# Mutating a nanobody against YtmI

A tryptophan in a loop of YtmI, a putative N-acetyltransferase from Bacillales, rests among the framework side chains of the starting nanobody. The structures here are models, so read every effect on binding as a prediction rather than a measurement.

Target: MGKLAFYQATEDNVSEIKELTLKAYASIRDLGIHFAAATADDALVKKNINENICFYMKDEDATVATASIRMPWSPHHGPYEIPHIWWVAVDPQYKRKGYASKILDFVEQDYLAHQLHCPSVSLGTAKEHPWLADMYIKRGYQPVGEADLGKGHQTVYLEKLLLGTEYKKR

Starting nanobody: EVQLVESGGGLVQPGGSLRLSCVGSGRTFSTYATGWYRQAPGQEPEFLARIFRNGKTVYADSVKGRFTISRDLAKSTVYLQMDYLKPEDTAVYYCNAYRGRGFSGAWGQGTQVTVSS

Folding the sequences together gives this model.
């Protein structure tokens, strides 16, 4: 537990991130529901690493989770012109170890709030999977909109304030 | 609900100075906190400075003493004065504004600063 380490991916990590991503999204692919990350190839992973901020987390020597941030000035920024978390994947072999929460805590607090002083962050979840939105609401996110992305589902967008208390004090 | 436009970037020699502007449109700019960020190719984004609604400022350690954030509320403008510029200050500079509750803040499209002989 005290051996979790967080790294920013480079092009040397393309295969590693691709394998983790495909493993994590296999059930979605089998059901014929497509997200870009669910059908990732080397080029798409490389594009994400080069255009965005891609983190991965290791427990000992195993790469167990990844999460990426699209900054508002990225070519494919999120819908609200704030940092947007996407490409969240956890190795299903290690489920129930809280790795999703741990990498999200790092991205939200250690990186966006503390290092970058970002006021808020957004992300999106499938509307058909309301338990995902419930999980993010428990993490402090609030729904802010919806969109039809045309891949057999609608997306609920959520936002979390990272510096709200400090903003109100000042 | 606010739109931001950065300007004032350009080419400057090492040791020189440059003042960036972030102009907010359409709303009461005084209700927003405004910050400056930068990103160079292949590098992580970096927070530089913020001026809060009450006028208090904060700076990243990397730019303390060289950069100064200020504002002119009558012009809906926040400035970043950059002195003693170094080649490693070369980047696209972005401003952002936020009110701390509800919806997203706003970010500008960026202005290029190049420090080179």
């Amino acid at each position: 537990m005290g051996k979790l380490a967080f790294y920013q991916a480079t092009e040397d990590n393309v295969s590693e991130i691709k394998e983790l991503t495909l493993k994590a999204y296999a059930s979605i692919r089998d059901l014929g529901i497509h997200f870009a990350a669910a059908t990732a190839d080397d080029a798409l992973v490389k594009k994400n690493i080069n255009e965005n901020i891609c983190f991965y987390m290791k427990d000992e020597d195993a790469t167990v989770a990844t999460a990426s941030i699209r900054m508002p000035w990225s070519p494919h920024h999120g819908p609200y012109e704030i940092p947007h978390i996407w490409w969240v994947a956890v190795d299903p072999q290690y489920k129930r170890k809280g790795y999703a929460s741990k990498i999200l805590d790092f991205v939200e607090q250690d990186y966006l709030a503390h290092q970058l002083h970002c006021p808020s962050v957004s992300l999106g979840t499938a509307k058909e999977h309301p338990w995902l939105a419930d999980m993010y609401i428990k993490r402090g996110y609030q729904p802010v909109g919806e969109a039809d992305l045309g891949k057999g589902h609608q997306t609920v967008y959520l936002e979390k304030l990272l510096l709200g208390t400090e903003y109100k004090k000042r | 609900e606010v739109q931001l436009v950065e300007s004032g970037g350009g080419l400057v020699q090492p040791g020189g100075s440059l003042r960036l502007s972030c102009v907010g449109s359409g709303r009461t700019f005084s209700t927003y906190a405004t910050g400056w960020y930068r990103q160079a190719p292949g590098q992580e984004p970096e927070f530089l400075a913020r001026i809060f609604r009450n006028g208090k400022t904060v700076y990243a350690d990397s730019v303390k003493g060289r950069f100064t954030i200020s504002r002119d509320l009558a012009k809906s403008t926040v400035y970043l004065q950059m002195d003693y510029l170094k080649p490693e200050d070369t980047a696209v500079y972005y401003c952002n504004a936020y009110r701390g509750r509800g919806f997203s803040g706003a970010w500008g499209q960026g202005t290029q600063v190049t420090v080179s002989s």

Numbering is sequential along each chain, not by an antibody scheme. That tryptophan, target W73, meets binder Q39, P45, Y94 and W107. Binder Y37 and F47 lie against target L116, while CDR2 reaches target H117, Y167 and R170. Each mutant is compared with the template, the best design so far. Mutations always belong to the binder.

## F52P and G105S

F52 in CDR2 rests against target R170, while G105 in CDR3 has no stable partner. Together, F52P and G105S are predicted to hurt binding, so the template stays. Proline loses the contact, and serine only grazes target E81, I82 and S120. Losing the ring is the likelier cost.

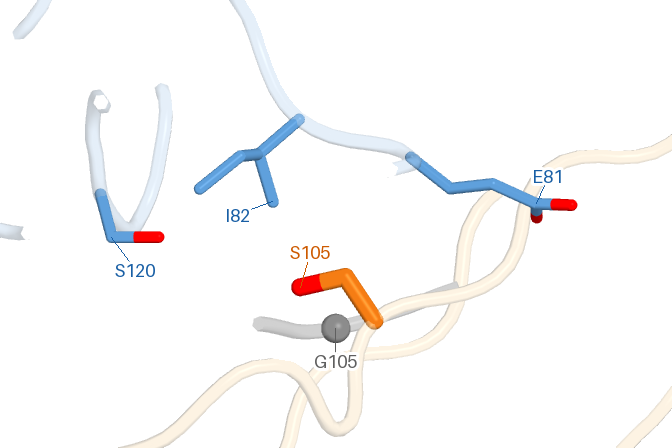
G105S near target E81, I82 and S120, with the old side chain gray, the new one orange and target residues blue. Dashes in these pictures mark polar contacts in a single prediction; the description keeps to bonds found in a majority of the models.

## K56L and G105M

K56L removes a CDR2 positive charge near the likewise positive target R170, and G105M enlarges the unengaged glycine. The mutant's predicted binding is far worse than the template's. No reliable pose emerges, so contacts cannot explain the drop.

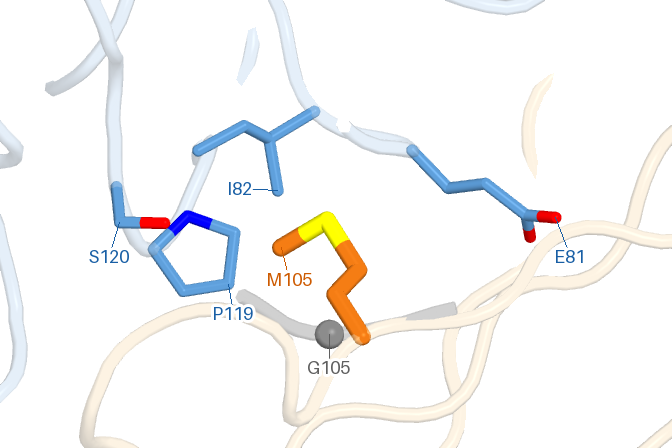
G105M with target E81, I82, P119 and S120.

## R53E and S104P

R53 in CDR2 lies against target Y167 and hydrogen-bonds to it; S104 in CDR3 has no lasting contact. Given R53E and S104P, the mutant is expected to roughly equal the template, which is kept. Glutamate only brushes Y167, proline remains unengaged, and binder R101 gains target Q142. The arginine's contact seems dispensable or compensated.

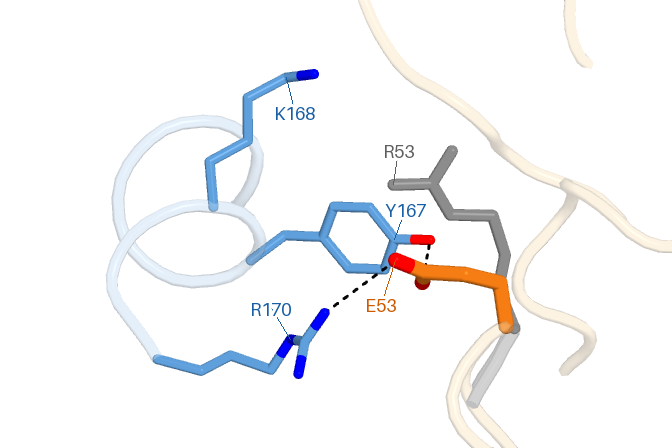
R53E with target Y167, K168 and R170.

## V58E and A106R

V58 in CDR2 skims target R170, and A106 in CDR3 holds nothing. With V58E and A106R, the complex is predicted to form more readily, and this becomes the template. E58 packs and hydrogen-bonds with target H117, while R106 makes a salt bridge with target E81. Both longer side chains reach complementary polar partners, so either could be responsible.

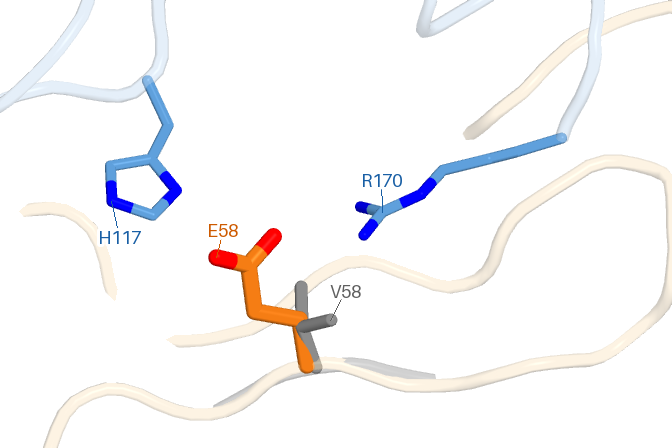
V58E with target H117 and R170.

## F52P and F103W

F52 now contacts target Y167 and R170, and F103 in CDR3 touches target V144. F52P with F103W hurts modeled binding, and neither is kept. Tryptophan settles on target Y80, but proline hardly reaches Y167 and binder E58 loses target H117. Proline may unsettle the neighboring CDR2 contacts.

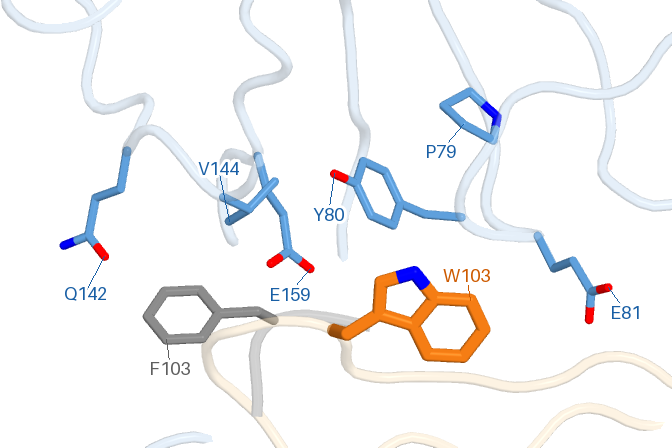
F103W with target residues including Y80, V144 and E159.

## Y98A and G105I

Y98 in CDR3 sits against target P119 and Y167, while G105 grazes target E81, I82 and S120. For Y98A with G105I, the prediction is worse than the template. Alanine retains both neighbors, and isoleucine packs against target I82, P119 and S120. The contacts offer no clear explanation, though alanine covers less surface than a ring.

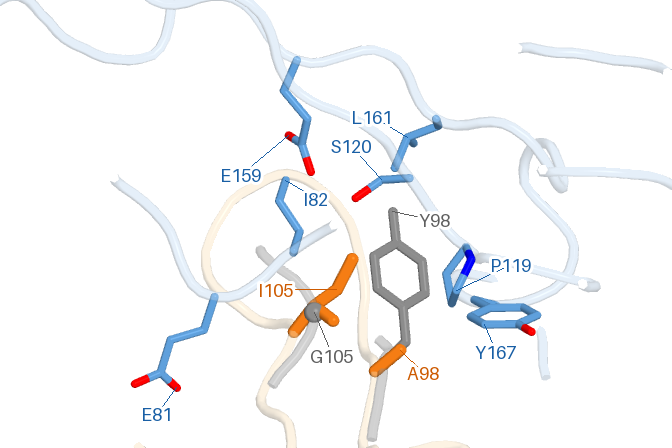
Y98A and G105I with target residues including I82, P119, S120 and Y167.

## S104R and G105S

S104 lightly touches target I82 and E159, and G105 skirts target E81, I82 and S120. Given S104R and G105S, the mutant is expected to surpass the template, and it takes over. R104 lies on target Y80, S105 hydrogen-bonds to target S120, and binder R101 engages target Q142 and L161, although R106 loses its salt bridge. A better-seated CDR3 is a plausible cause. The serine's tolerance here also casts suspicion on F52P in the first mutant.

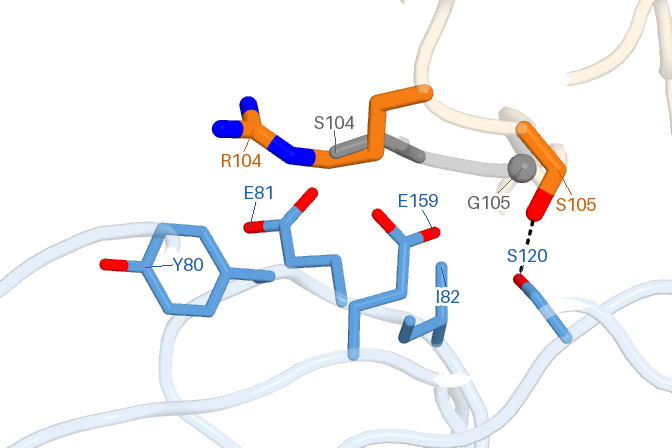
S104R and G105S with target Y80, E81, I82, S120 and E159.

## R101E and F103W

R101 in CDR3 hydrogen-bonds to target Q142 and leans on target L161; F103 now lacks a steady partner. With R101E and F103W, the complex is predicted to form less readily, and the template stands. Tryptophan reaches target Y80 and E159, but glutamate disengages. A shorter, negative side chain probably suits the neighborhood of acidic E159 poorly.

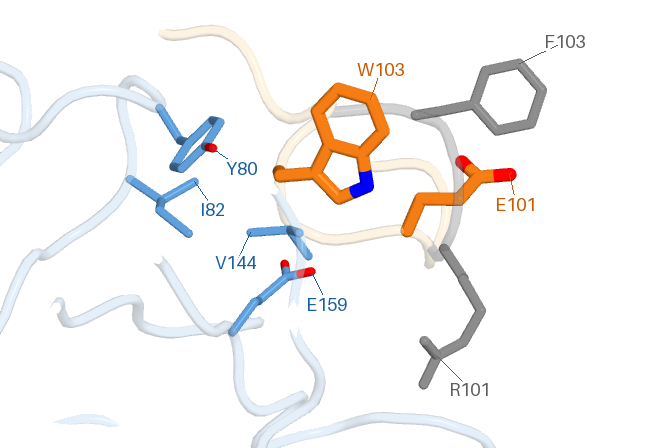
F103W and R101E with target Y80, I82, V144 and E159, the old binder overlaid on the new pose.

## N54T and N96G

N54 in CDR2 rests on target R170, and N96 at the base of CDR3 just brushes target P119. N54T with N96G greatly helps predicted binding, giving a new template. T54 forms a backbone-to-backbone hydrogen bond with R170. G96 has no steady contact, but binder Y98 gains target I82 and a hydrogen bond to target S120. Threonine may favor a suitable backbone shape, and glycine may let CDR3 settle; their contributions cannot be separated.

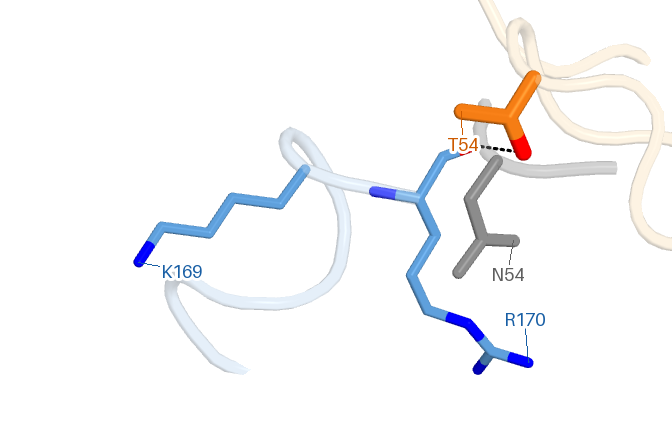
N54T with target K169 and R170.

## T54D and G100N

T54 holds the backbone of target R170, while G100 in CDR3 grazes target E159. T54D with G100N comes out worse in the prediction and is discarded. Aspartate scarcely touches R170 despite the opposite charge, asparagine finds no partner, and binder Y98 loses target I82 and S120. Backbone fit may matter more than charge at position 54.

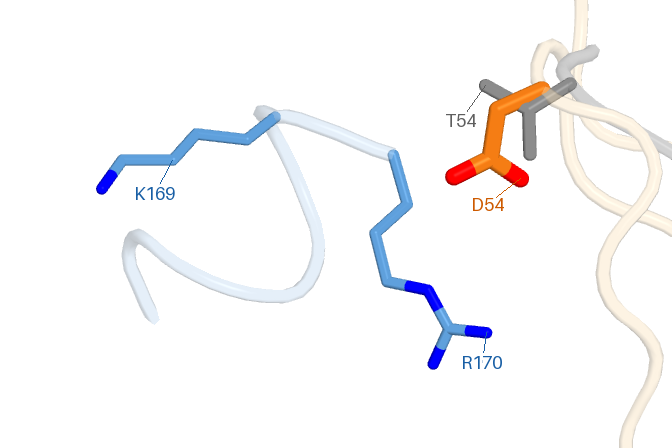
T54D with target K169 and R170.

## F52Y and Y98F

F52 contacts target Y167 and R170. Y98 lies among target I82, P119, S120 and Y167, hydrogen-bonding to S120 and target E159. Given F52Y and Y98F, the mutant is expected to fall short of the template. Y52 keeps its neighbors, but F98 retains only P119 and Y167, and binder R50 loses its hydrogen bond to Y167. The missing hydroxyl at position 98 is the natural suspect.

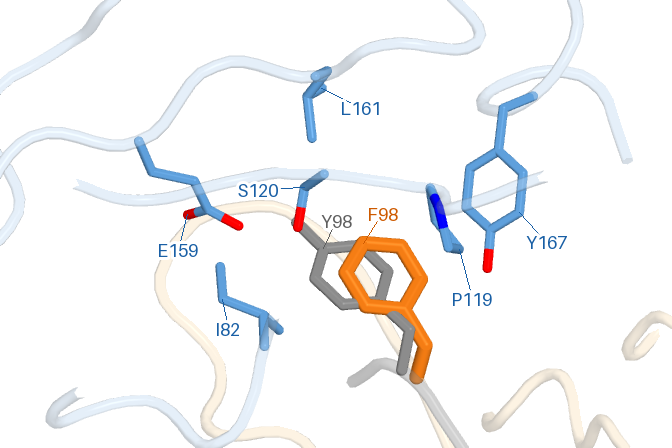
Y98F with target residues including I82, S120, E159 and Y167.

## F52I and E58L

F52 lies against target Y167 and R170, and E58 hydrogen-bonds to target H117. With F52I and E58L, the complex is predicted to form far less readily, so both are dropped. Isoleucine loses contact, leucine touches H117 without bonding, and binder Y98 lets go of target I82 and S120. Aliphatic bulk apparently cannot replace a flat ring and a polar group.

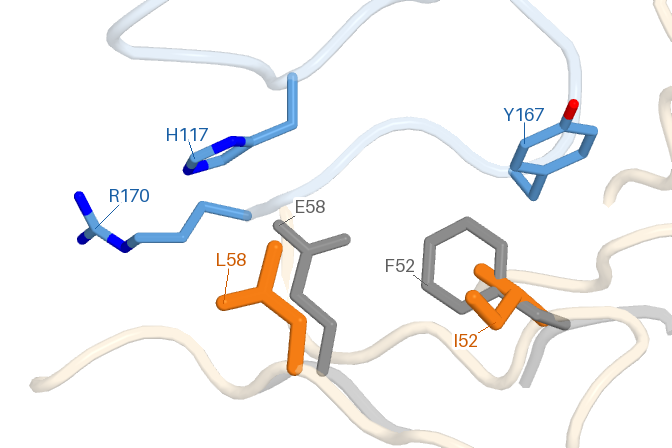
F52I and E58L with target H117, Y167 and R170.

## Y98T and G102K

Y98 spans target I82, P119, S120, E159 and Y167, while the backbone of G102 in CDR3 hydrogen-bonds to E159. Y98T with G102K hurts predicted binding, leaving the template in place. Lysine makes a salt bridge with E159, but threonine only skims P119 and Y167, the pose shifts, and binder R101 leaves target Q142. The new charge pair seems unable to offset the lost ring.

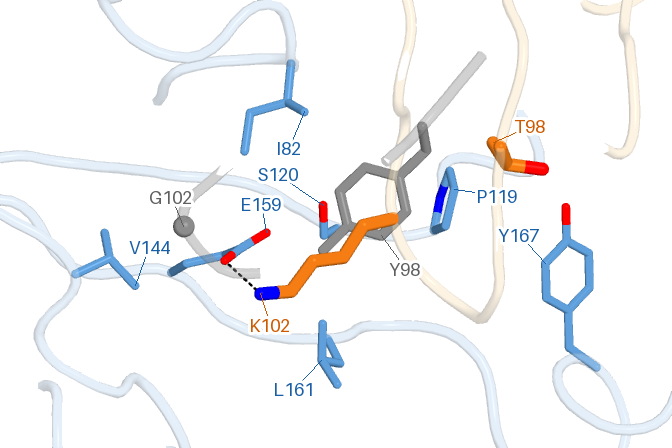
Y98T and G102K with target residues including P119, S120, E159 and Y167.

## R104L and S105I

In the current template, R104 packs against target Y80 and forms a salt bridge with target E81. S105 touches E81 and makes a backbone-to-backbone hydrogen bond with Y80. For R104L with S105I, modeled binding is far worse than the template's. Both new residues merely graze E81, though binder R106 regains its salt bridge there. Hydrophobic side chains appear ill suited to this polar loop edge.

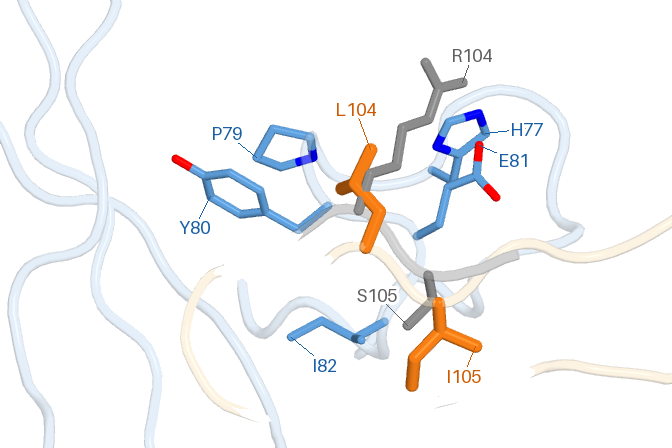
R104L and S105I with target H77, P79, Y80, E81 and I82.

## R50D and G100N

R50 in CDR2 hydrogen-bonds to target Y167 and the backbone of target H117; G100 brushes target E159. Given R50D and G100N, the mutant is expected to fall far short of the template. Aspartate keeps only the Y167 bond, asparagine meets target K168, and binder Y98 loses target I82 and S120. Aspartate probably lacks the reach and donor groups to link H117 with Y167, though G100N may share the blame.

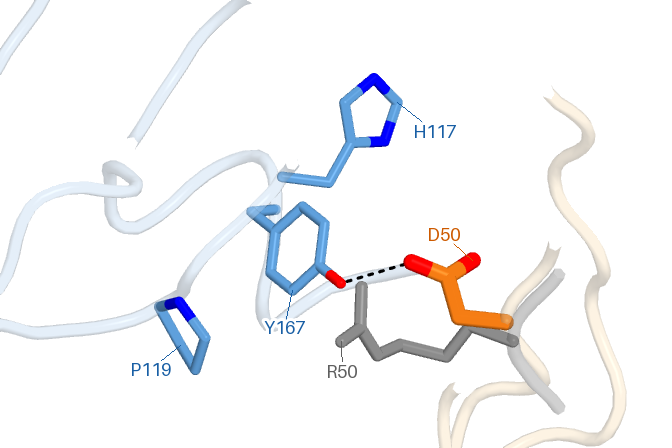
R50D with target H117, P119 and Y167.

## T54N and E58V

T54 bonds to the backbone of target R170, and E58 to target H117. With T54N and E58V, which restore the starting residues, the complex is predicted to form less readily, so the template holds. Asparagine disengages and valine hardly touches H117. This supports a role for at least one of those hydrogen bonds.

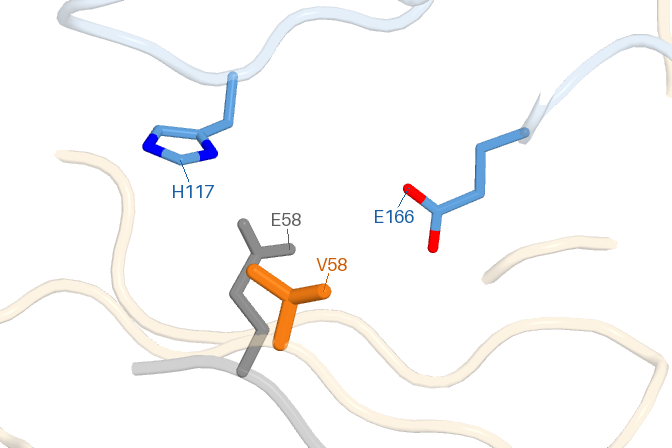
E58V with target H117 and E166.

## R53L and R104E

R53 now hydrogen-bonds to the backbones of target K169 and R170, while R104 holds target Y80 and E81. R53L with R104E hurts computed binding, and neither is carried forward. Both positions lose steady contact. Repulsion between binder E104 and target E81 is a likely cause, especially as position 53 tolerated a change earlier, albeit in another template.

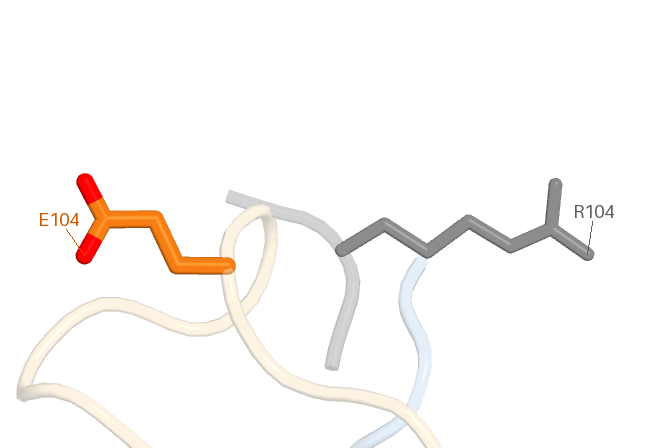
R104E with the old binder overlaid on the new pose and no target residue close enough to draw.

## R104K and S105T

R104 pairs with target E81 and rests on target Y80; S105 touches E81 and bonds to the Y80 backbone. The prediction for R104K with S105T is worse than the template. Lysine preserves the packing and salt bridge, and threonine keeps the backbone bond but loses E81. These small differences do not clearly explain the result.

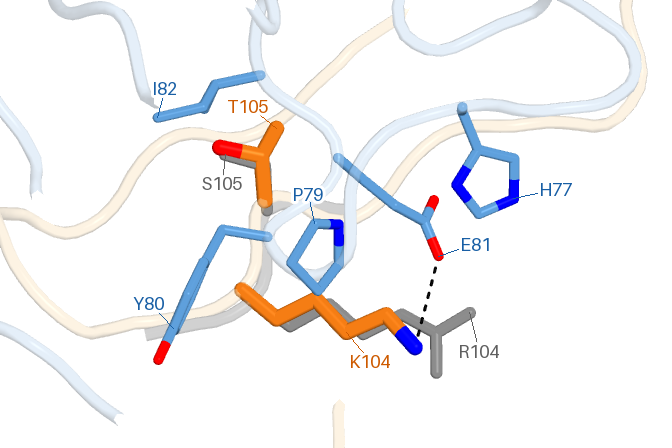
R104K and S105T with target H77, P79, Y80, E81 and I82.

## What the predictions favor

The best design carries N54T, V58E, N96G, S104R, G105S and A106R. It is predicted to bind far better than the start, with a confidently modeled interface.

Final nanobody: EVQLVESGGGLVQPGGSLRLSCVGSGRTFSTYATGWYRQAPGQEPEFLARIFRTGKTEYADSVKGRFTISRDLAKSTVYLQMDYLKPEDTAVYYCGAYRGRGFRSRWGQGTQVTVSS

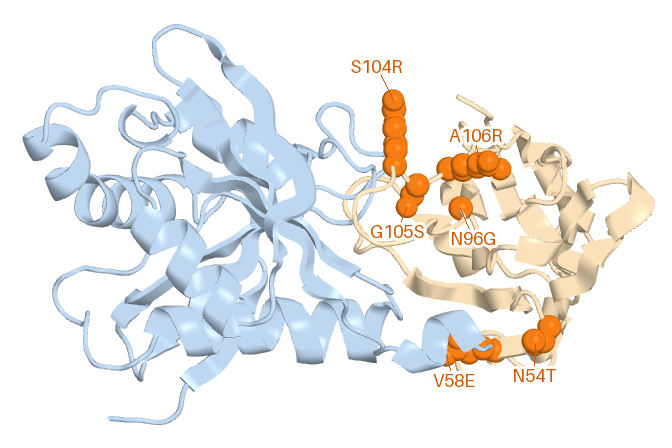
The final complex, with the target pale blue, the binder pale orange and side chains that differ from the start shown as orange spheres.

Binder Y37, Q39, P45, F47, Y94 and W107 form a largely hydrophobic framework surface against target W73, L116 and H117. These positions were never mutated, so their importance is inferred from contacts alone.

In CDR2, the predictions favor a long hydrogen-bond donor, R50, between target H117 and Y167, and an aromatic F52 against Y167 and target R170. T54 suits backbone pairing with R170, and E58 gives H117 a polar partner.

In CDR3, they favor both the ring and hydroxyl of Y98, packed among target I82, P119 and Y167 and bonded to target S120 and E159. R101 reaches target Q142, while R104 and a small, polar S105 engage target Y80 and E81. G96 and R106 are retained without steady contacts in the final model.

Because mutations came in pairs, individual preferences remain inferences. The predictions argue against proline or aliphatic residues at binder position 52, a smaller side chain at 98, acidic residues at 50, 54, 101 or 104, and hydrophobic replacements at 58, 104 or 105.